Target, annotated as a nuclear pore complex subunit from Cytophagales (the sequence may be one domain of it): MYTAKGTESSPEIHLDFQKGLFRISGKSIPENPWEVYQPILDHLAEYQKAPISDTILEIELEFFNTSSSKMLLDIINELEKIHAANKSNVLIKWMYNDEDMMEVGEDFKYLLSVPFELINVS
Starting antibody Fv, heavy-chain and light-chain variable domains: VH: QVQLQQSDAELVKPGASVKISCKASGYTFTSHYMHWAKQKPEQGLEWIGYINYNKDVTKYNEKFKGKATLTADKSSSTAYMQLNSLTSEDSAVYFCKRINPEHWGQGTTLTVSS VL: DIQMTQSPASLSVSVGETVTITCRASENFIILYAWYQQKQGKSPQLLVYATDYRADGVPSRFSGSGSGTQYSLKINSLQSEDFGSYYCQHFYRVRETFGGGTRLEIK

Co-folded model of the target and the binder:
Amino acid sequence: MYTAKGTESSPEIHLDFQKGLFRISGKSIPENPWEVYQPILDHLAEYQKAPISDTILEIELEFFNTSSSKMLLDIINELEKIHAANKSNVLIKWMYNDEDMMEVGEDFKYLLSVPFELINVS
Amino acid sequence: QVQLQQSDAELVKPGASVKISCKASGYTFTSHYMHWAKQKPEQGLEWIGYINYNKDVTKYNEKFKGKATLTADKSSSTAYMQLNSLTSEDSAVYFCKRINPEHWGQGTTLTVSS
Amino acid sequence: DIQMTQSPASLSVSVGETVTITCRASENFIILYAWYQQKQGKSPQLLVYATDYRADGVPSRFSGSGSGTQYSLKINSLQSEDFGSYYCQHFYRVRETFGGGTRLEIK
């Protein structure tokens, strides 16, 4: 289990490796996005060696900046590799409550081949 | 294997219309947008627009509104681009493409000659 | 509309040299981004996607980088087969925008 507490500028993070349930939520405008997101990438590097059969990543961000966008894409791409290798059934859930965040989710979905759902939580 | 097979080169007169086809195979046709691009010699690539079969939506670059019409026949997994009121400025190679993962058609050369 | 400014427009270099091609976007947006190589008479071929992910089969001498509005493609130790045209591409709300291209020629 990996957790990080959310702040005004960094997201809340929960990674449950035994259940294959990962969640990133809140706001993401950190000065150093590497410090926020690199721990997730490091844990995924271990998880991919023996992943659970079903993996879900939930993303529910109010807003985020460009540097967070790239880190999020890197995280999803690692999960896409696990999915493509048939090591786990991966699903990305993009949860939005406004049109701007919905359109960002559509761009992500369009650029990725991993199963990807856009979910209105308004 | 994903393949995008475009129709043969066209030689047409100014003022005419042409319809270029792009036949998709190796994937579920409606699961991806189909994009179209124009390439004139020495001028690079221009995006024309896309068709989203899942939502029956088309979007166009403003430069090509009125010039290009994008359609599709889902039963034959074929996308079409019609170009109207042709002039010499429309002489180019036209590509269909999808992304995720990236695939391009082989290109269709259009020559508009008086 | 988002504009992509690609530079240089052309470049004359020798085999073995290192080349950097840049693209600048007119607006800050999601950094989802492709670089293509195109040989004369052929369709574009994907080299790099999502800023720095090399496509399958692409030699390690090709690398992408960038953030915000500025992105680069670097070719280390240029080979004879690397001459041709290069294009960058961005997405914005599923609309595609291409850079103007860079022609890479033998010096």
């Amino acid at each position: 289990m990996y957790t990080a507490k959310g702040t005004e500028s960094s997201p809340e993070i929960h990674l449950d490796f035994q259940k294959g349930l990962f969640r990133i939520s809140g706001k993401s405008i950190p000065e150093n996005p590497w410090e926020v997101y690199q721990p997730i990438l490091d844990h995924l590097a271990e998880y991919q060696k023996a992943p659970i059969s079903d993996t879900i990543l939930e993303i529910e961000l109010e807003f985020f900046n460009t540097s967070s966008s790239k880190m999020l894409l890197d995280i999803i791409n690692e999960l896409e590799k696990i999915h493509a290798a048939n090591k786990s059934n991966v699903l990305i859930k993009w949860m939005y409550n406004d049109e701007d965040m919905m359109e960002v989710g559509e761009d992500f979905k369009y650029l990725l081949s991993v199963p990807f759902e856009l979910i209105n939580v308004s | 294997q994903v393949q995008l097979q475009q129709s043969d080169a066209e030689l047409v007169k100014p003022g005419a219309s042409v319809k270029i086809s792009c036949k998709a195979s190796g994937y579920t046709f409606t699961s991806h947008y189909m994009h179209w691009a124009k390439q004139k010699p020495e001028q690079g690539l221009e995006w024309i627009g896309y068709i989203n079969y899942n939502k029956d939506v088309t979007k166009y670059n403003e430069k090509f509104k009125g010039k290009a019409t994008l359609t599709a026949d889902k039963s034959s997994s074929t996308a079409y681009m019609q170009l109207n009121s042709l002039t010499s400025e429309d002489s180019a190679v036209y590509f269909c493409k999808r992304i995720n993962p990236e695939h391009w058609g082989q290109g269709t050369t259009l020559t508009v000659s008086s | 509309d988002i504009q992509m400014t690609q530079s240089p427009a052309s470049l004359s270099v020798s085999v073995g040299e290192t080349v950097t091609i840049t693209c600048r976007a007119s607006e800050n947006f999601i950094i989802l981004y492709a670089w293509y190589q195109q040989k004369q008479g052929k369709s574009p071929q994907l080299l790099v996607y999502a800023t720095d992910y090399r496509a399958d089969g692409v030699p390690s001498r090709f690398s992408g980088s960038g953030s915000g509005t500025q992105y680069s493609l670097k070719i280390n130790s240029l080979q004879s087969e690397d001459f041709g045209s290069y294009y960058c591409q961005h997405f914005y709300r599923v609309r595609e925008t291409f850079g103007g291209g860079t022609r890479l020629e033998i010096k």

No binding experiment stands behind this account: structures and effects alike are computed by a structure prediction model, not measured. Residues are numbered sequentially along each chain as shown, not by an antibody numbering scheme.

The modelled site is mostly helical. One part carries S69, K70, L73, D74 and N77; another carries the acidic residues E99, D100, E103, E106 and D107, followed by F108, Y110 and L111. E80 lies on a helix as well, while F64, L112 and S113 sit in loops. The surface therefore combines a strongly acidic face with a hydrophobic and aromatic patch, and K70 is its one basic residue.

In the starting design, the heavy chain gathers around target Y110. Y33 and H35 in CDR-H1 and I99 in CDR-H3 all contact it, N100 hydrogen-bonds to the backbone of Y110, L112 and S113, and K55 in CDR-H2 forms a salt bridge with E106. The light chain covers the rest. I30 touches V104 and F108, L32 and A50 touch L73, D52 pairs with K70, and Y53 hydrogen-bonds to D74. In CDR-L3, F91 rests against Y110 and L111, R93 forms salt bridges with D100 and E103, and V94 contacts Y110. This design is the first reference.

The first variant carries the light-chain mutation R93N, in CDR-L3. For R93N, the model expects binding to hold. Arginine's salt bridges with target D100 and E103 disappear, and N93 keeps only the backbone hydrogen bond to D107. Light-chain F91 gains contact with D107, but the contacts do not clearly explain why losing two ionic interactions costs nothing here. The reference is unchanged.

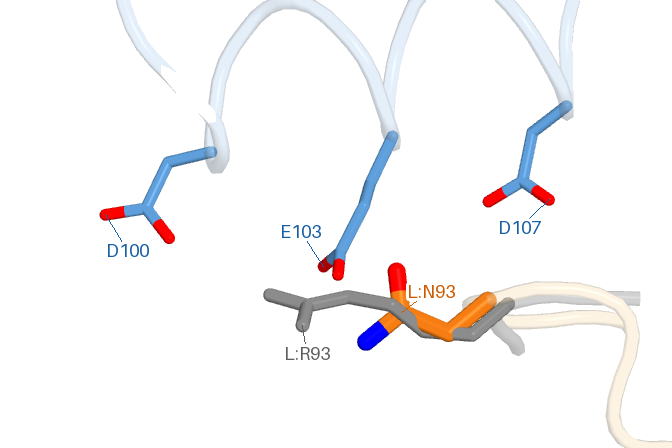
Light-chain R93N, with target residues D100, E103 and D107; the old side chain is gray, the new one orange and the target blue. Only one of the repeated predictions is pictured each time, with dashes for its possible hydrogen bonds; the text goes by what most predictions agree on, which may be fewer bonds.

The next variant carries the heavy-chain mutation Y33K, in CDR-H1. Consequence of Y33K: severely weakened binding, by prediction. In the reference, Y33 lies against target Y110. With lysine, the model no longer settles on a reliable placement of the antibody, so no contacts can be read for K33. A likely reason is that lysine lacks the aromatic ring that suits a tyrosine partner. The reference stays as it is.

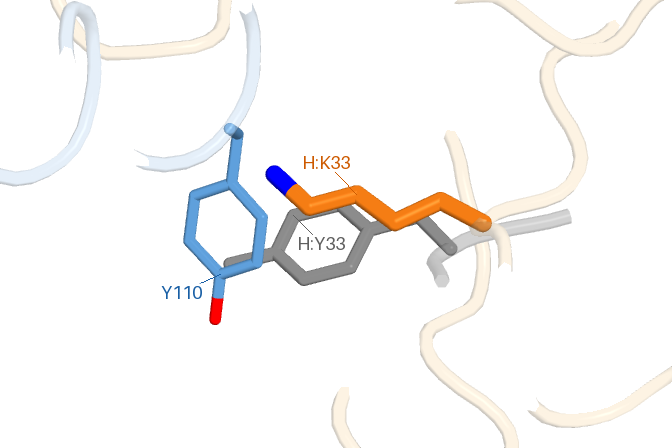
Heavy-chain Y33K beside target residue Y110.

Three mutations come together in the next variant: heavy-chain P101R in CDR-H3, light-chain L32F in CDR-L1 and light-chain F91L in CDR-L3. P101R, L32F and F91L / the target: favorable, as predicted. P101 makes no lasting contact, and R101 adds only a slight one with target L112. At position 32, leucine touches L73 alone, whereas phenylalanine reaches L73, D107, F108 and L111. At position 91, the contacts with Y110 and L111 give way to one with D107. There are losses too: heavy-chain H35 leaves Y110, and N100 gives up its hydrogen bond and side-chain contact at L112. The broader hydrophobic reach of F32 may contribute, but the three mutations are not separated here. This variant becomes the reference.

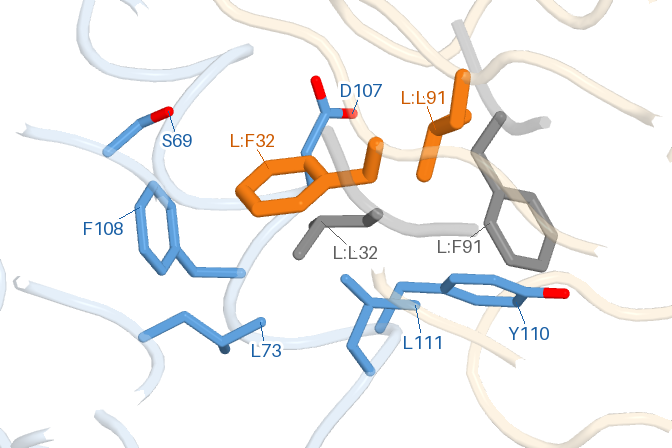
Light-chain L32F and F91L, with target residues S69, L73, D107, F108, Y110 and L111.

The next variant carries the light-chain mutation V94L, in CDR-L3. For V94L, the model expects binding to rise. In the reference, V94 contributes only a backbone hydrogen bond to target D107. L94 keeps that bond and adds side-chain contact with E106. The probable reason is size: leucine is slightly larger than valine and can cover more of the neighboring surface. V94L is carried forward in the new reference.

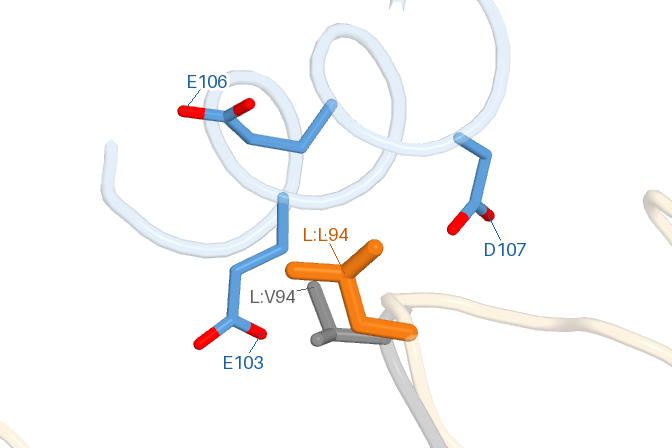
Light-chain V94L, with target residues E103, E106 and D107.

The heavy-chain mutation E102I, in CDR-H3, is tested next. Consequence of E102I: weakened binding, by prediction. E102 hydrogen-bonds to target Y110 in the reference, and I102 has no lasting contact with the target. Light-chain E96 picks up a hydrogen bond to Y110, but this does not appear to compensate. The simplest inference is that a polar partner for Y110 is lost, since isoleucine's side chain cannot hydrogen-bond. The reference is retained.

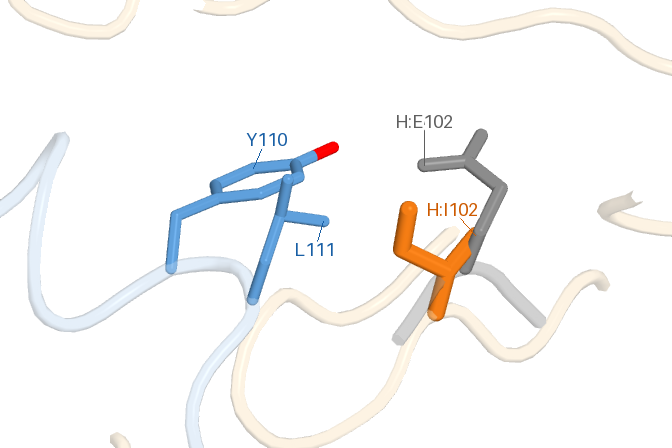
Heavy-chain E102I, with target residues Y110 and L111.

The next variant combines heavy-chain I99A in CDR-H3 with light-chain D52Q in CDR-L2 and light-chain Y92N in CDR-L3. I99A, D52Q and Y92N / the target: highly unfavorable, as predicted. The clearest loss is at position 52, where D52 forms a salt bridge with target K70 and Q52 only grazes D74. A99 still touches Y110, though with a smaller side chain, and N92 keeps a slight contact with D107 while losing the one Y92 has with V104. Heavy-chain H35 and N100 gain interactions with Y110 and L112 that do not rescue the variant. Neutral glutamine cannot replace aspartate's charge opposite K70, which may matter, but the separate shares of the three mutations remain unknown. The reference does not change.

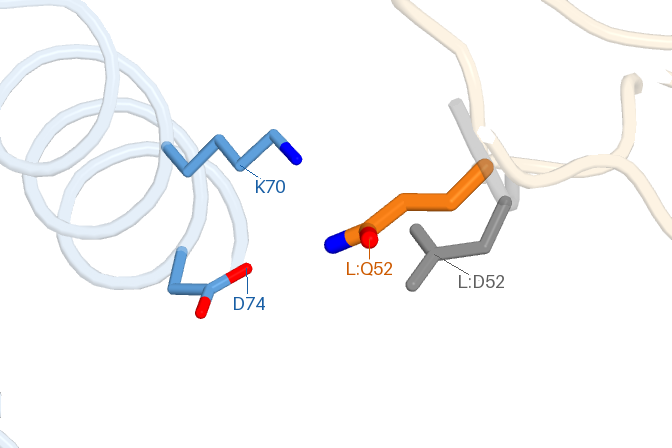
Light-chain D52Q, with target residues K70 and D74.

Light-chain R93N returns, now in the background of the current reference. For R93N, the model expects binding to fall. Here R93 contacts target D100 and E103, forms salt bridges with both, and makes a backbone hydrogen bond to D107. N93 keeps the backbone bond and hydrogen-bonds to E103, but loses its hold on D100. Asparagine carries no charge to answer the two acids, a plausible reason for the decline. Why the same mutation is neutral in the starting design is not evident from the contacts. R93 stays in the reference.

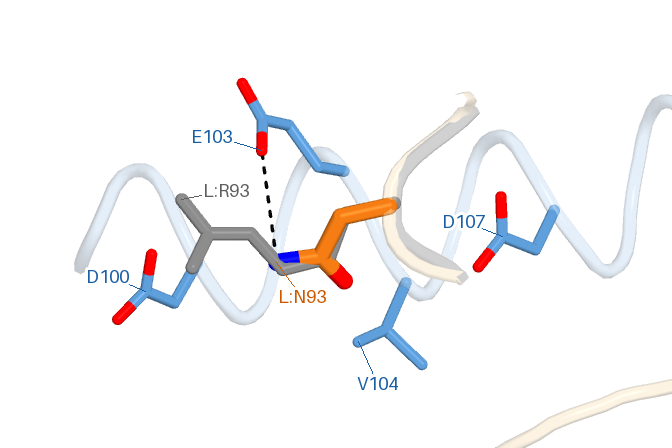
Light-chain R93N in the updated background, with target residues D100, E103, V104 and D107.

The next variant combines heavy-chain K55D in CDR-H2 with light-chain Y92L and E96D, both in CDR-L3. Consequence of K55D, Y92L and E96D: severely weakened binding, by prediction. The contacts say little about why. Position 55 has no lasting contact before or after, L92 keeps only a slight touch on target D107, and D96 loses a faint contact with Y110. Elsewhere, heavy-chain R98 gains a backbone hydrogen bond to Y110, heavy-chain N100 gains contact with L111, and light-chain I31 gains contact with S69. Reversing a positive charge near an acidic surface could be costly, but this variant cannot assign the loss to K55D. The reference stands.

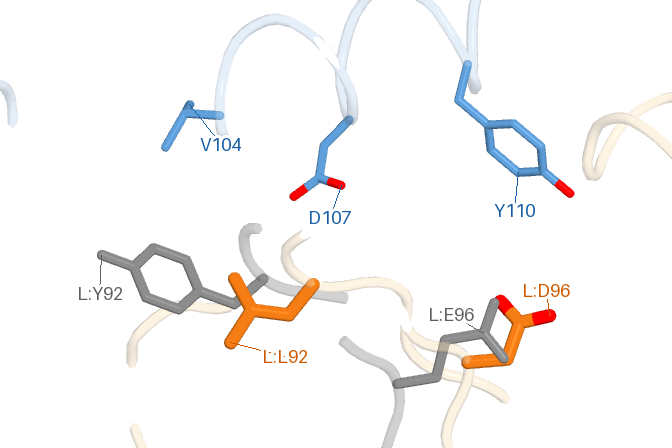
Light-chain Y92L and E96D, with target residues V104, D107 and Y110.

The light-chain mutation T51N, in CDR-L2, follows. T51N / the target: no effect, as predicted. T51 has only marginal contact with target K70, while N51 rests more fully against it. Light-chain L91 also gains contact with L111, but light-chain F32 loses its contact with D107. These small gains and losses may offset one another; both side chains are polar and uncharged. T51 remains in the reference.

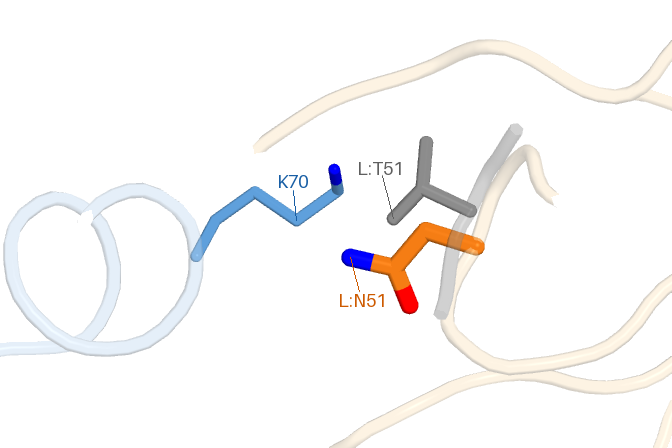
Light-chain T51N beside target residue K70.

The next variant carries the light-chain mutation F32L, in CDR-L1, which restores the starting residue at that position. For F32L, the model expects binding to fall. F32 reaches target S69, L73, D107, F108 and L111, whereas L32 makes no lasting contact. Leucine is smaller and lacks the aromatic ring, so it probably fills this hydrophobic area less well. Unlike the earlier combined variant, this one isolates position 32 and supports phenylalanine there. The reference keeps F32.

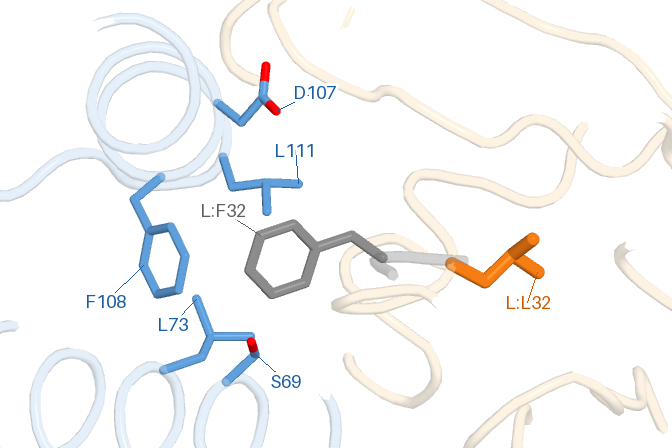
Light-chain F32L, with target residues S69, L73, D107, F108 and L111.

Light-chain R93S places another small polar residue in CDR-L3. Consequence of R93S: weakened binding, by prediction. S93 retains the backbone hydrogen bond to target D107, but the side-chain contacts and salt bridges with D100 and E103 are gone. As with asparagine in this background, the likely cause is the missing positive charge; the backbone bond alone does not seem sufficient. The reference is unchanged.

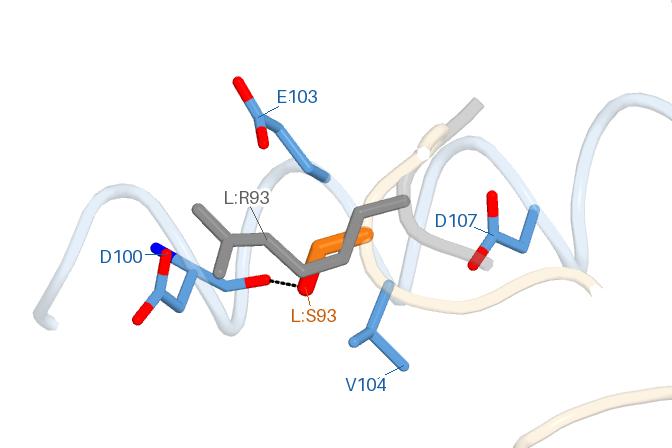
Light-chain R93S, with target residues D100, E103, V104 and D107.

Three light-chain mutations are combined next: I30D in CDR-L1, and Y92L and R93N in CDR-L3. I30D, Y92L and R93N / the target: unfavorable, as predicted. I30 contacts target F64 and makes a backbone hydrogen bond to T66; D30 exchanges both for a hydrogen bond to S69. L92 keeps slight contact with D107, and N93 loses the salt bridges with D100 and E103. Other losses include the heavy-chain K59 salt bridge with E103 and the light-chain F32 contact with L73, while light-chain Y53 gains L73 and L91 gains L111. The loss of R93's charge agrees with the single mutations in this background, but the contributions of I30D and Y92L are unresolved. The reference is kept.

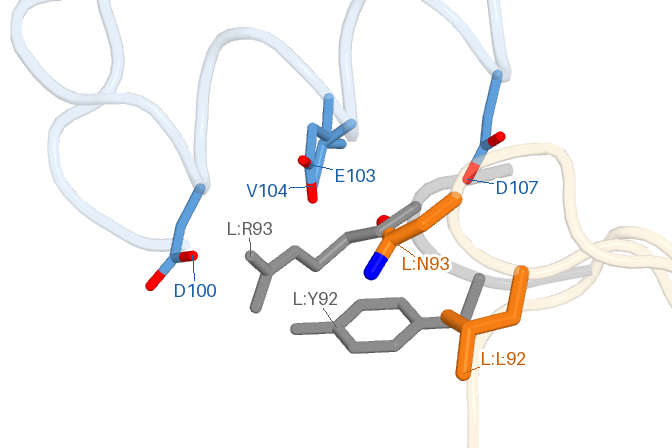
Light-chain Y92L and R93N, with target residues D100, E103, V104 and D107.

Light-chain position 94 is revisited with L94W, in CDR-L3. For L94W, the model expects binding to fall sharply. W94 keeps the backbone hydrogen bond to target D107 and the contact with E106, then adds a hydrogen bond to E106 and contact with Y110. Heavy-chain S31 also gains Y110, and heavy-chain K55 gains a salt bridge with E106. The listed contacts therefore do not explain the drop. Tryptophan's bulk may be too much for this position, but that is only an inference. L94 remains in the reference.

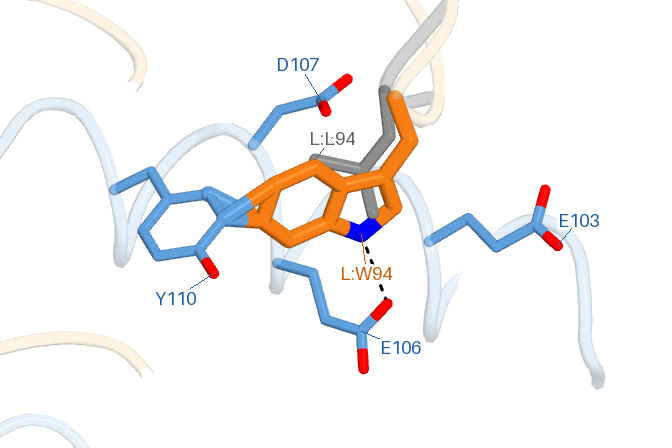
Light-chain L94W, with target residues E103, E106, D107 and Y110.

The next variant combines heavy-chain R101E in CDR-H3 with light-chain Y49T in the framework and light-chain A50R in CDR-L2. Consequence of R101E, Y49T and A50R: weakened binding, by prediction. In the reference, R101 now forms a salt bridge with target E80 and a hydrogen bond to the backbone of L111; E101 has neither. T49 keeps only the slight contact with L111 that Y49 has. R50 adds contacts with L73 and L112, a hydrogen bond to N77 and its own salt bridge with E80, yet the variant still declines. Glutamate cannot form a salt bridge with acidic E80, which may contribute, although the mutations are not tested apart. The reference retains R101, Y49 and A50.

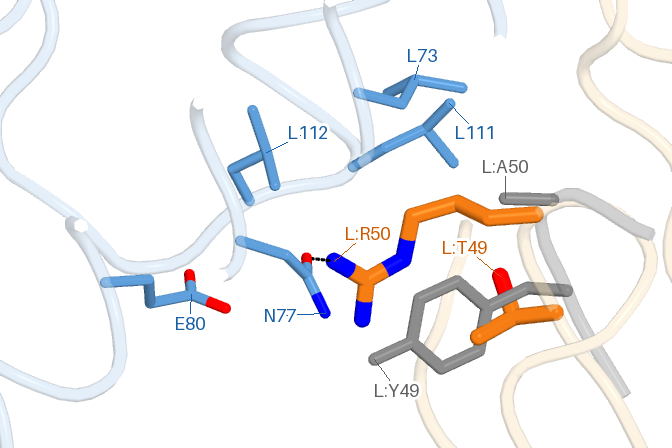
Light-chain Y49T and A50R, with target residues L73, N77, E80, L111 and L112.

The heavy-chain mutation N100G, in CDR-H3, comes next. N100G / the target: favorable, as predicted. By this stage N100 has only slight contact with target Y110 and L112, and G100 keeps just a trace of the contact with Y110. The gains are elsewhere in the heavy chain: S31 makes a backbone hydrogen bond to Y110, H32 contacts Y110, and K59 forms a salt bridge with E99. Removing a side chain that contributes little may give its neighbors room to engage, though the contacts cannot prove this. The variant with G100 becomes the reference.

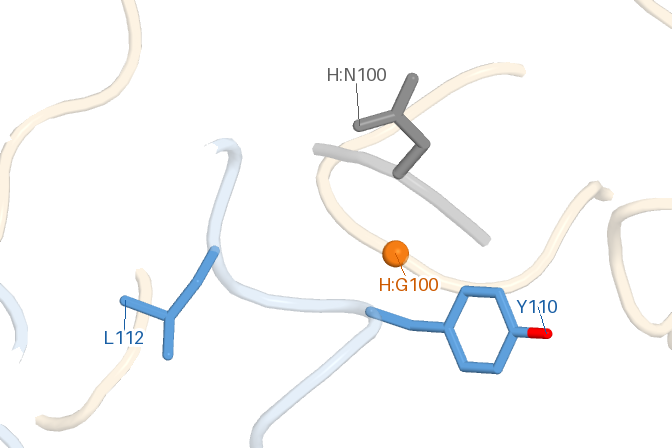
Heavy-chain N100G, with target residues Y110 and L112.

The heavy-chain mutation I99E, also in CDR-H3, is tested against that reference. For I99E, the model expects binding to fall. Both I99 and its glutamate replacement contact target Y110, but surrounding interactions are lost: the backbone hydrogen bond from S31 to Y110, the contact of Y33 with Y110, and the salt bridge from K59 to target E99. A negative charge is probably a poorer match than isoleucine for this aromatic contact near an acidic surface. I99 is retained.

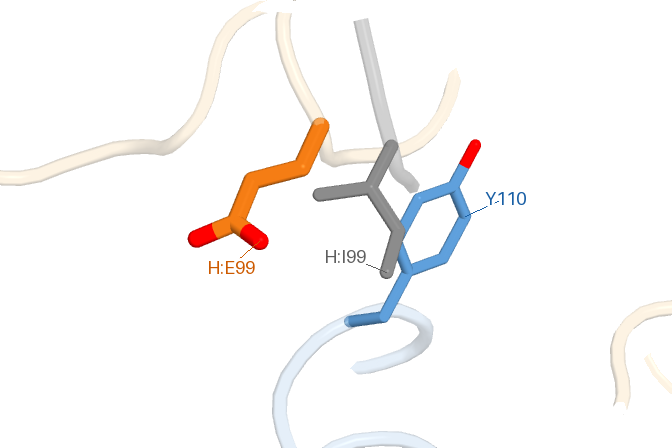
Heavy-chain I99E beside target residue Y110.

The best design overall is the N100G variant. It differs from the start by heavy-chain N100G and P101R and light-chain L32F, F91L and V94L, and its predicted binding is far better than that of the starting design.
Final design, heavy-chain and light-chain variable domains: VH: QVQLQQSDAELVKPGASVKISCKASGYTFTSHYMHWAKQKPEQGLEWIGYINYNKDVTKYNEKFKGKATLTADKSSSTAYMQLNSLTSEDSAVYFCKRIGREHWGQGTTLTVSS VL: DIQMTQSPASLSVSVGETVTITCRASENFIIFYAWYQQKQGKSPQLLVYATDYRADGVPSRFSGSGSGTQYSLKINSLQSEDFGSYYCQHLYRLRETFGGGTRLEIK

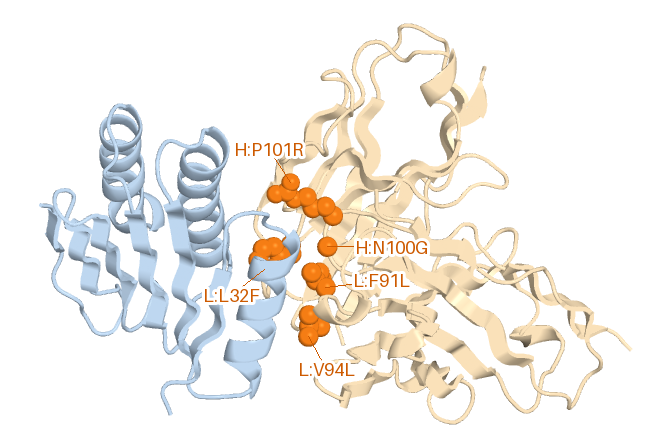
The whole final complex, with the target in pale blue, the antibody in pale orange and the side chains changed from the start as orange spheres.

Taken together, the predictions favor a binder that surrounds target Y110 with the heavy chain and spans the hydrophobic and acidic surfaces with the light chain. Heavy-chain position 33 calls for an aromatic residue: tyrosine contacts Y110, and lysine is strongly disfavored. Position 99 favors isoleucine over glutamate; alanine appears only in a poor combination, so its own effect is uncertain. Glutamate at position 102 is preferred to isoleucine, and glycine at position 100 to asparagine. Arginine at position 101 is well placed to pair with E80, but it was only ever changed alongside other residues.

On the light chain, position 32 wants phenylalanine, whose broad hydrophobic contact leucine does not match. Position 93 favors arginine opposite D100 and E103 in the improved background, although asparagine is tolerated in the starting one. Position 94 favors leucine, with valine weaker and tryptophan much worse. Aspartate at position 52 is a sensible partner for K70, and isoleucine at position 30 suits the area around F64, but both were replaced only in combinations. Position 51 accepts threonine or asparagine equally.

The main things to avoid are losing the aromatic contact with Y110, giving up positive charge beside the acidic residues, and assuming that more contacts mean stronger binding. Tryptophan at light-chain position 94 gains contacts and is still predicted to bind far less well.